# Side-chain replacements in a minibinder for FliT

The target is flagellar protein FliT from Candidatus Caldatribacterium.

Target sequence: MGREPLELLEELLKVTLEMHGEVLAGSLDRLPEYLTARQHLIDALGPLLQELGDADRSQALALLREIVEKDEEVRHWVEELLKRELTSLKEGQRTVQAMRAFRENLGGSASSRFIESEG

Starting binder sequence: MSEAEKLRKELIELAKNSTSDKAWLAALAGIIEILMELEKFNEQIPKQIEFFKKLDKKKKGGKKK

The predicted pose of the binder on its target:
Amino acid sequence: MGREPLELLEELLKVTLEMHGEVLAGSLDRLPEYLTARQHLIDALGPLLQELGDADRSQALALLREIVEKDEEVRHWVEELLKRELTSLKEGQRTVQAMRAFRENLGGSASSRFIESEG
Amino acid sequence: MSEAEKLRKELIELAKNSTSDKAWLAALAGIIEILMELEKFNEQIPKQIEFFKKLDKKKKGGKKK
């Protein structure tokens, strides 16, 4: 007795939906766990999907399409998070560099600009 | 080059130019590794979908040796 490929696909979708819900809620802590569990299911599915009967194929396709949709949403969410964080790092570096260059142009003294404007 | 690889290169360059936020950089590096694994999964599942589409075309054509 072996597990049916549709049962494994339903389990893969279940794990994917749990991962999706946690990621969209802002939690990435369990992602390695989810990815490991998903890889085990994908490895088990490979040979079984090749033997899937015609009657089950349309349901298998529907499950796979939903898995891909949720995967792409998770991947996009993580990509956008990374892009925002990297942009913040870049802008922080540019701000520090601009403030240093501004001070150097003042000749190391803000009083020269203050005196000049009164002058 | 994949999006994760582009982001990884960008992070490495930022890390060379910054002496602050090391914990933040390490966290982002870890998340990029996770993104690379997500990209791998996104490649695997569509291949199974294409396999099933080929079976449907083969069945409709009714012939392949």
């Amino acid at each position: 007795m072996g597990r049916e490929p549709l049962e494994l696909l339903e389990e893969l979708l279940k794990v994917t939906l749990e991962m999706h819900g946690e990621v969209l809620a802002g939690s990435l802590d369990r992602l390695p766990e989810y990815l490991t569990a998903r890889q085990h299911l994908i490895d088990a599915l490979g040979p079984l999907l090749q033997e899937l009967g015609d009657a089950d194929r349309s349901q298998a396709l529907a499950l796979l399409r939903e898995i891909v949709e949720k995967d792409e949403e998770v991947r996009h969410w993580v990509e956008e998070l990374l892009k925002r964080e990297l942009t913040s790092l870049k802008e922080g570096q540019r701000t520090v560099q601009a403030m240093r260059a501004f001070r150097e142009n003042l000749g190391g003294s803000a009083s020269s600009r203050f005196i000049e404007s009164e002058g | 080059m994949s999006e994760a690889e582009k982001l990884r290169k960008e992070l490495i360059e930022l890390a060379k130019n910054s002496t602050s936020d090391k914990a933040w950089l390490a966290a982002l590096a870890g998340i990029i590794e996770i993104l690379m694994e997500l990209e791998k999964f996104n490649e695997q599942i569509p291949k199974q979908i294409e396999f099933f589409k080929k079976l449907d075309k083969k069945k409709k054509g009714g012939k392949k040796k």

Every structure here, like every gain, loss or neutral effect, is a computational estimate rather than a measurement.

## Step 1: I32W+I34L

What happens when the binder's second helix takes I32W+I34L?

Result: Predicted affinity falls sharply, so the starting design remains the baseline. Binder I32 lies against target L82, and I34 against target L31 and P32. The variant cannot be placed reliably on the target. Tryptophan may be too bulky here, but neither replacement is tested alone.

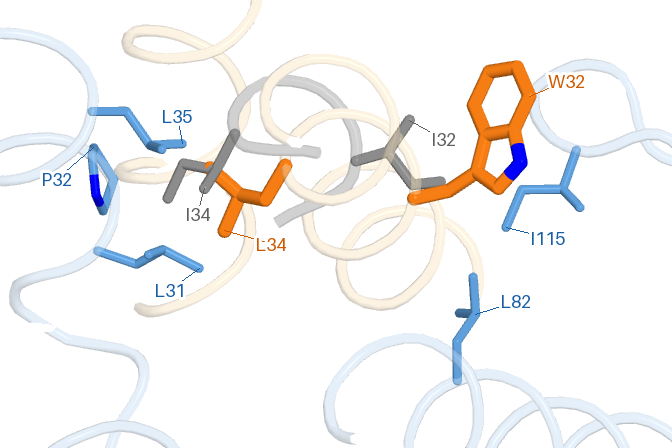
I32W and I34L near target L31, P32, L35 and L82, with old side chains gray, new ones orange and target residues blue. The close-ups each come from a single predicted structure, whose polar contacts are dashed; some don't hold up in repeat predictions, and the text doesn't count them.

## Step 2: Q48E

How does Q48E, farther along the second helix, affect the design?

Result: It underperforms in silico and is dropped. Both side chains touch target L49, and binder L14 gains side-chain contact with target Q93. The contacts show no clear loss, though a charge beside a hydrophobic leucine may be costly.

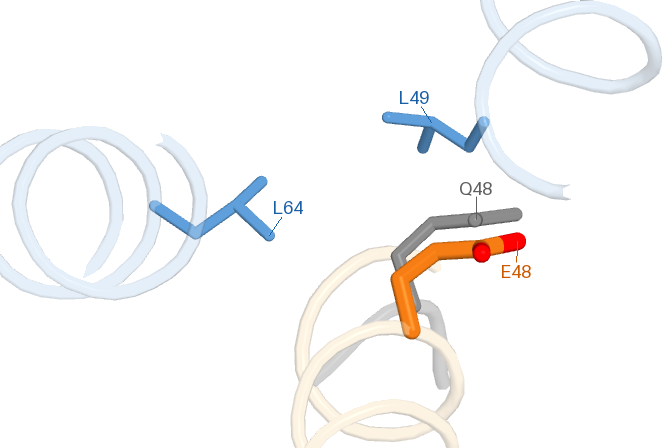
Q48E with target L49 and L64.

## Step 3: L14K+L38Y

What follows from L14K+L38Y, one replacement in each helix?

Result: The pair is computed to be highly unfavorable and is discarded. Binder L14 rests against target L89 and K90, and L38 against target L35, V74, R75 and V78. No dependable binding arrangement emerges for the variant. Adding charge at the first site or bulk at the second could disrupt nonpolar packing.

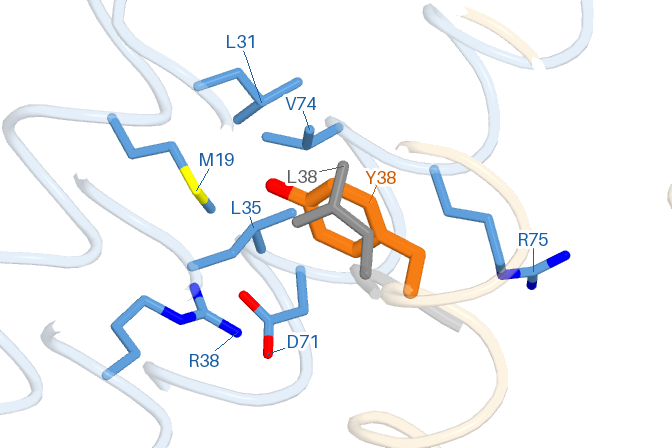
L38Y with target M19, L35, V74 and R75.

## Step 4: E3K+P46K

What do the two lysines of E3K+P46K do?

Result: Predicted affinity rises, and this design becomes the baseline. In the first helix, K3 forms a salt bridge with target E79, replacing the one E3 makes with target K83. In the second, K46 keeps proline's contact with target V68 and adds a salt bridge to target E72, despite the nearby positive charge of target R75.

Binder F41 shifts from target L35 and Q39 toward L12 and I67, while binder N42 leaves target D71. Better charge pairing or removal of a proline from a helix could explain the gain, but neither replacement can take sole credit.

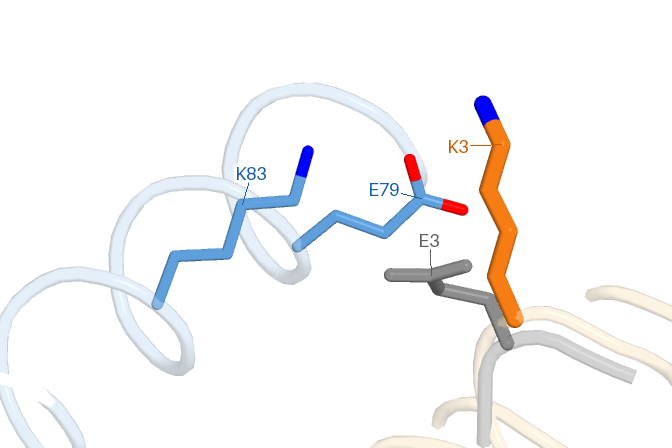
E3K with target E79 and K83.

## Step 5: F51Y

Does adding a hydroxyl through F51Y matter?

Result: The replacement is predicted to be tolerated, and the baseline stands. Binder F51 only grazes target Q50, and tyrosine finds no lasting partner, so little seems to be at stake.

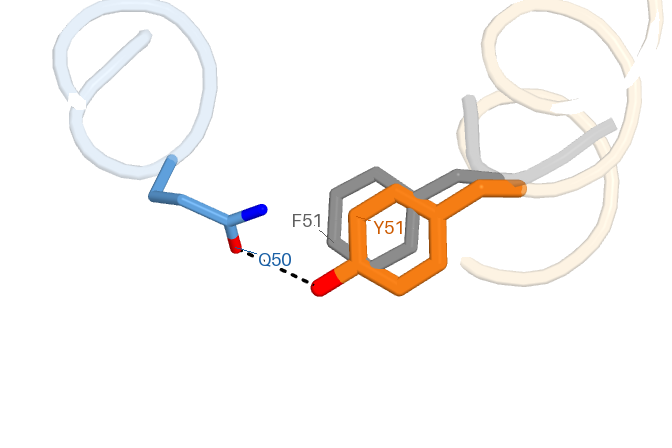
F51Y with target Q50.

## Step 6: E13S

What is the effect of E13S in the first helix?

Result: Predicted affinity holds steady, and E13 stays. Neither side chain consistently reaches the target, which probably explains why the charge is dispensable.

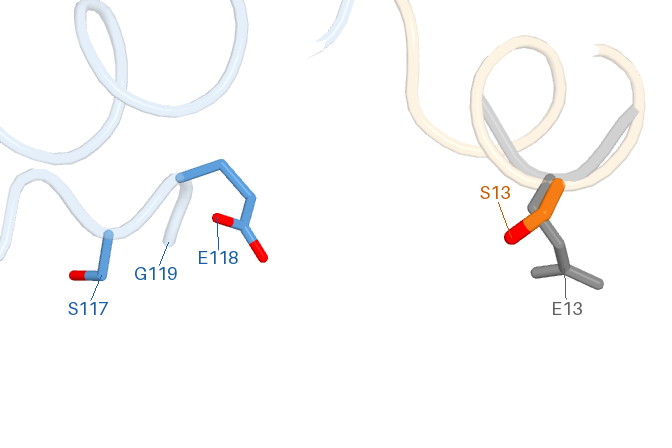
E13S with target S117, E118 and G119.

## Step 7: L35A+F41L

How does the second helix respond to L35A+F41L?

Result: The combination is predicted to be severely damaging and is set aside. Binder L35 nestles against target R75, V78, E79 and L82, whereas alanine just brushes V78 and L82. At binder position 41, leucine keeps target R38 and I42 but trades L12, I67 and D71 for L35 and Q39.

New contacts from binder E39 to target R75 and binder Q44 to target I42 do not compensate, and binder K3 now lies near the like-charged target K83. Lost hydrophobic volume is a likely cause, though each site's share is unknown.

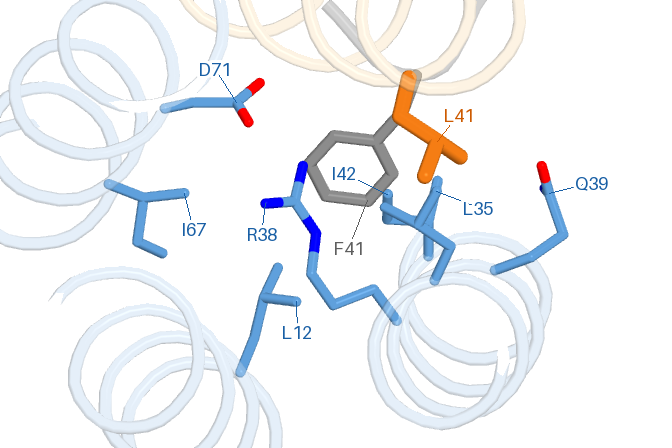
F41L with target L12, L35, R38, Q39, I42, I67 and D71.

## Step 8: I31V

What comes of shortening a second-helix side chain with I31V?

Result: The effect is computed to be neutral, so the baseline keeps I31. Valine still reaches target L28 and L82, suggesting that the extra carbon contributes little.

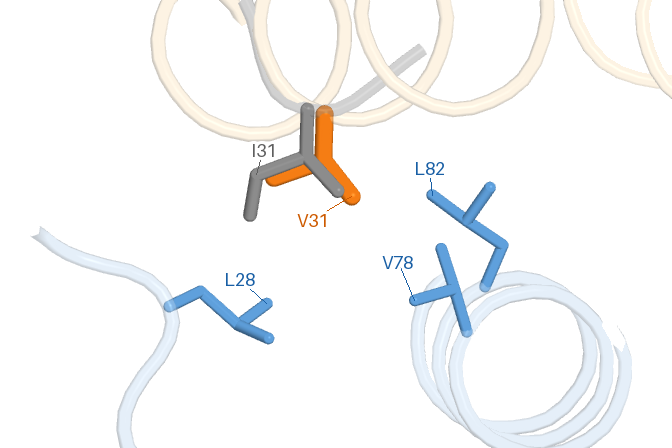
I31V with target L28, V78 and L82.

## Step 9: L7F

How does L7F in the first helix fare?

Result: It outperforms the baseline in silico and is carried forward. Phenylalanine retains leucine's contacts with target L82 and L86 and extends to E79 and K83. The broader ring plausibly covers the nonpolar stems of those charged residues as well as the leucines. Elsewhere, binder N42 gains a hydrogen bond to target E72, and binder L14 loses touch with target L86.

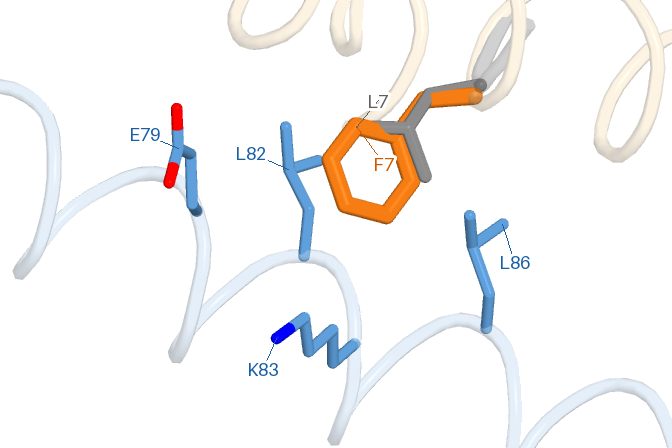
L7F with target E79, L82, K83 and L86.

## Step 10: K40R

Does it matter that K40R swaps one positive residue for another?

Result: Predicted affinity is essentially unchanged, and K40 stays. Neither side chain engages the target steadily from this second-helix position. Binder N42 loses its hydrogen bond to target E72 at no apparent cost.

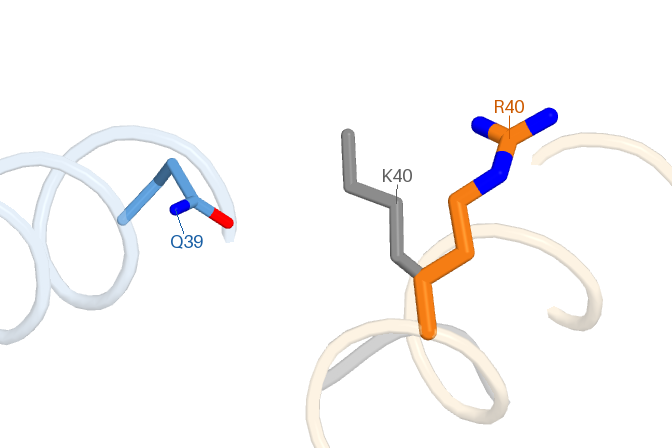
K40R with target Q39.

## Step 11: E10R

What does reversing a first-helix charge with E10R do?

Result: The reversal is predicted to be tolerated, leaving the baseline in place. Arginine keeps contact with target L86 but forfeits the salt bridge to target K90, which therefore seems dispensable. Binder L14 regains target L86, while the hydrogen bond from binder N42 to target E72 disappears.

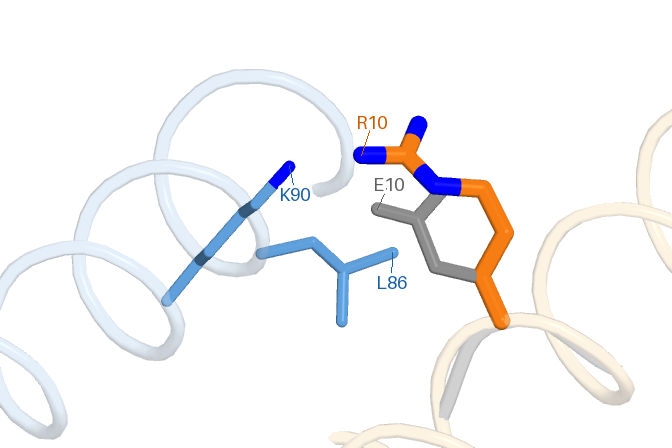
E10R with target L86 and K90.

## Step 12: T19E

What happens with T19E in the loop between the binder's helices?

Result: The design performs comparably in silico, so T19 is retained. Threonine skims target V96 and R100. Glutamate meets both more fully and forms a salt bridge with R100, but such a pair may gain little over contact with water.

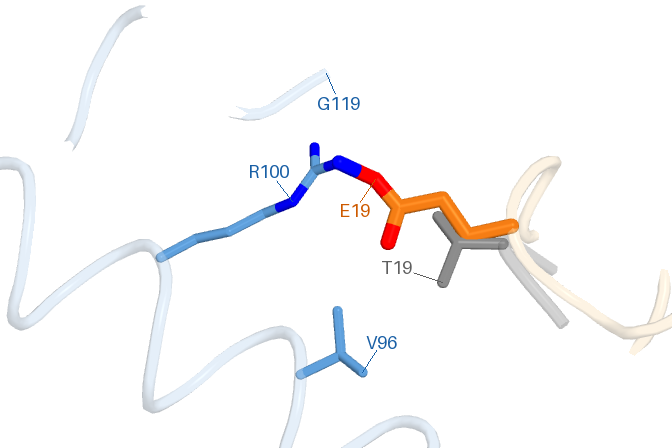
T19E with target V96 and R100.

## Step 13: I31Y+I45V

How does I31Y+I45V in the second helix compare with the baseline?

Result: The pair is computed to be neutral and is not adopted. Binder Y31 adds target L81 to the existing contacts with target L28 and L82. Binder V45 keeps target L64 and V68 but loses I42. Binder Q44 also gains a hydrogen bond to target Q39, and binder L38 loses target M19. These effects may be small or may cancel.

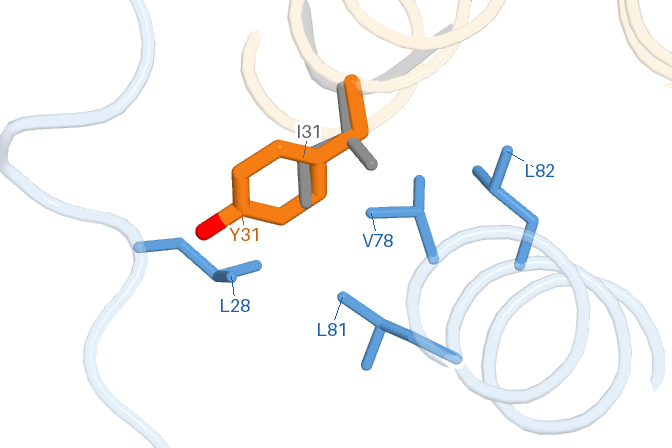
I31Y with target L28, V78, L81 and L82.

## Step 14: E10W

What is the outcome of placing an aromatic residue at position 10 with E10W?

Result: Predicted affinity falls steeply, and E10 remains. Tryptophan holds neither target L86 nor K90, and binder K3 and F7 both lose target E79. Since arginine also gives up the K90 salt bridge and is tolerated, that loss alone is an unlikely explanation. The bulky ring may instead unseat the first helix.

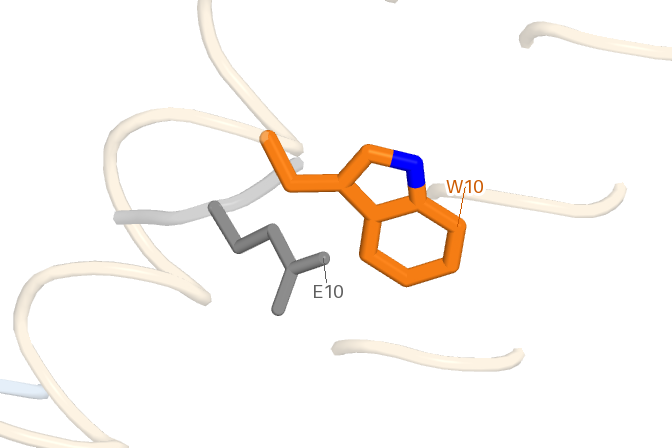
E10W, with the old binder laid onto the new pose and no target residue close enough to draw.

## Step 15: L38M+I49V

What do the second-helix replacements L38M+I49V produce?

Result: They are predicted to be tolerated, and the baseline carries on. Binder M38 keeps target L35, V74 and R75 but loses M19. Binder V49 holds target L64 while letting go of L61 and R65.

Binder L35, F41 and N42 lose target L82, I67 and E72, respectively, while binder Q44 gains target Q39 and I42. The contacts do not fully explain why these losses cost so little.

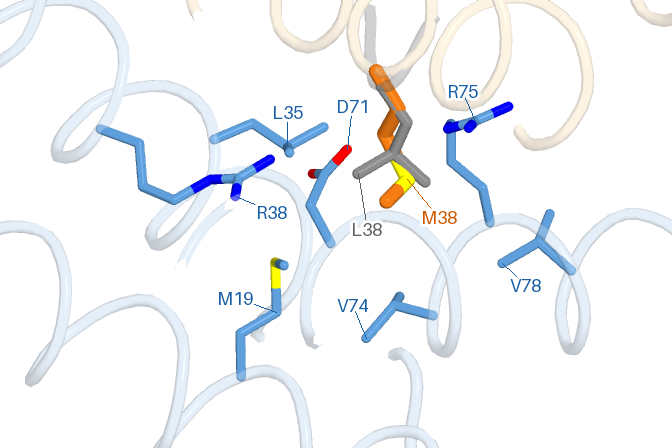
L38M with target M19, L35, V74 and R75.

## Step 16: K46Y

What happens when K46Y removes the charge at position 46?

Result: Predicted affinity stays level, so K46 is kept. Tyrosine preserves contact with target V68 and exchanges the salt bridge to target E72 for a hydrogen bond, suggesting that positive charge is optional. Binder F41 loses target I67 and D71, binder N42 loses target E72, and binder Q44 gains a hydrogen bond to target Q39.

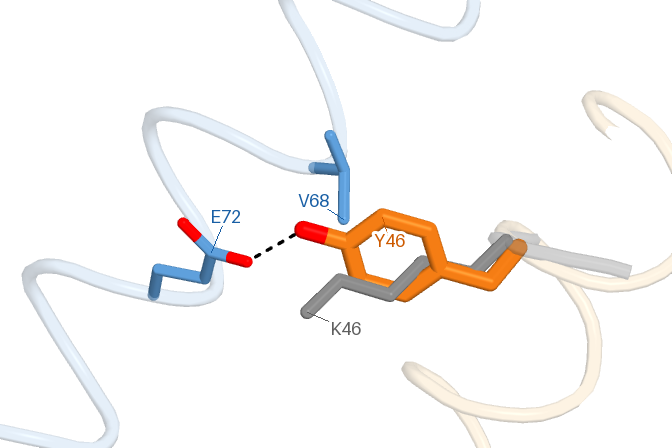
K46Y with target V68 and E72.

## Step 17: A15G

How does the first helix respond to A15G?

Result: The replacement is computed to be neutral, and A15 stays. Neither residue has a persistent target contact, and glycine's tendency to loosen helices brings no evident penalty.

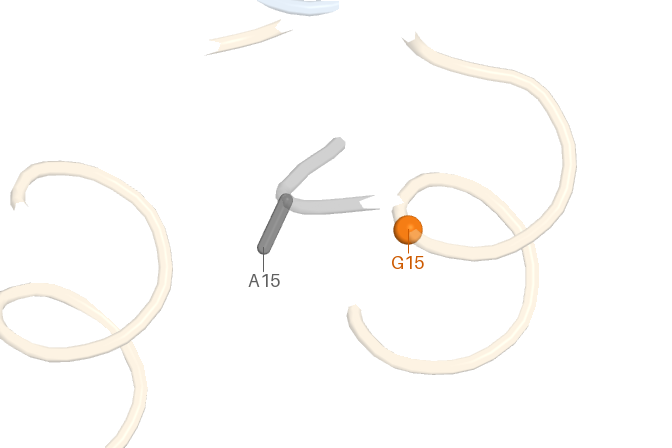
A15G, with no target residue close enough to draw.

## Step 18: A15F

What about A15F at the same position?

Result: It is computed to be unfavorable and is not kept. Phenylalanine also makes no lasting target contact, so the interface offers no explanation. Because alanine and glycine are both accommodated, the ring may be crowding the binder's own fold.

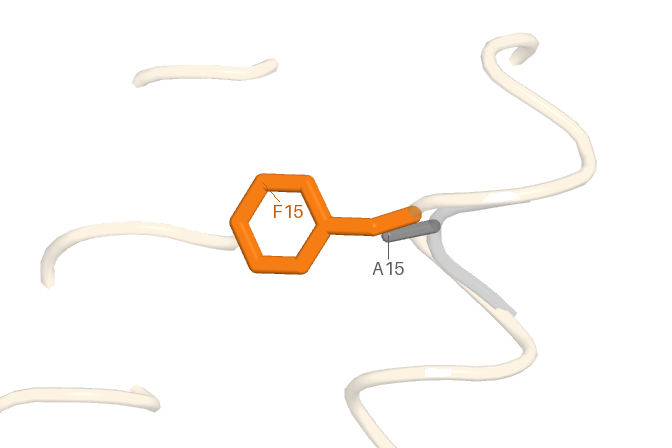
A15F, with no target residue close enough to draw.

## Step 19: N42E

What is the effect of N42E in the second helix?

Result: It is predicted to be advantageous and joins the baseline. Asparagine hydrogen-bonds to target E72, whereas glutamate lies along target V68, E72 and R75 and forms a salt bridge with R75. That pairing and the longer reach seem to outweigh repulsion from target D71 and E72. Binder L38 loses contact with target M19.

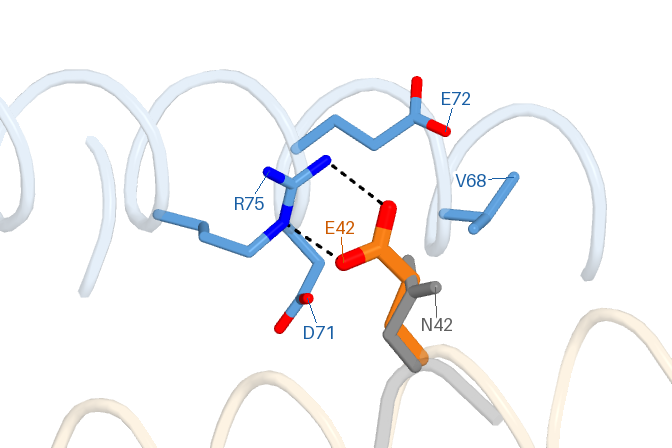
N42E with target V68, D71, E72 and R75.

## The resulting design

The best design carries E3K+L7F+N42E+P46K. It far outperforms the starting binder in silico, and its interface is modelled with confidence.

Final binder sequence: MSKAEKFRKELIELAKNSTSDKAWLAALAGIIEILMELEKFEEQIKKQIEFFKKLDKKKKGGKKK

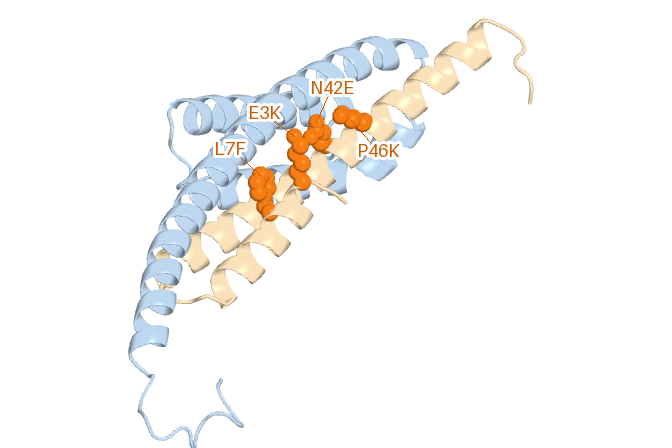
The whole final complex, with the target pale blue, the binder pale orange and side chains that differ from the start as orange spheres.

## What this target wants from a binder

The predictions favor a long hydrophobic face. Binder F7, L11 and L14 cover target L82, L86 and L89, with an aromatic ring preferred to leucine at position 7. Binder I32, I34, L35, L38 and F41 continue that face, and I45, I49 and F52 cover target L61, L64 and V68. Evidence for keeping bulk at 35 and 41 comes from a paired replacement, while F52 is supported by its contacts alone. Position 31 accepts valine and, alongside I45V, tyrosine.

Around this face, the predictions favor glutamate at binder position 42, opposite target R75. Lysines at 3 and 46, facing target E79 and E72, are favorable together, although tyrosine serves equally at 46. Salt bridges to target K90 and R100 appear optional.

The predictions argue against tryptophan at binder position 10, phenylalanine at 15 and glutamate at 48. They also strongly disfavor I32W+I34L, L14K+L38Y and L35A+F41L, which reshape the hydrophobic face or bring charge into it.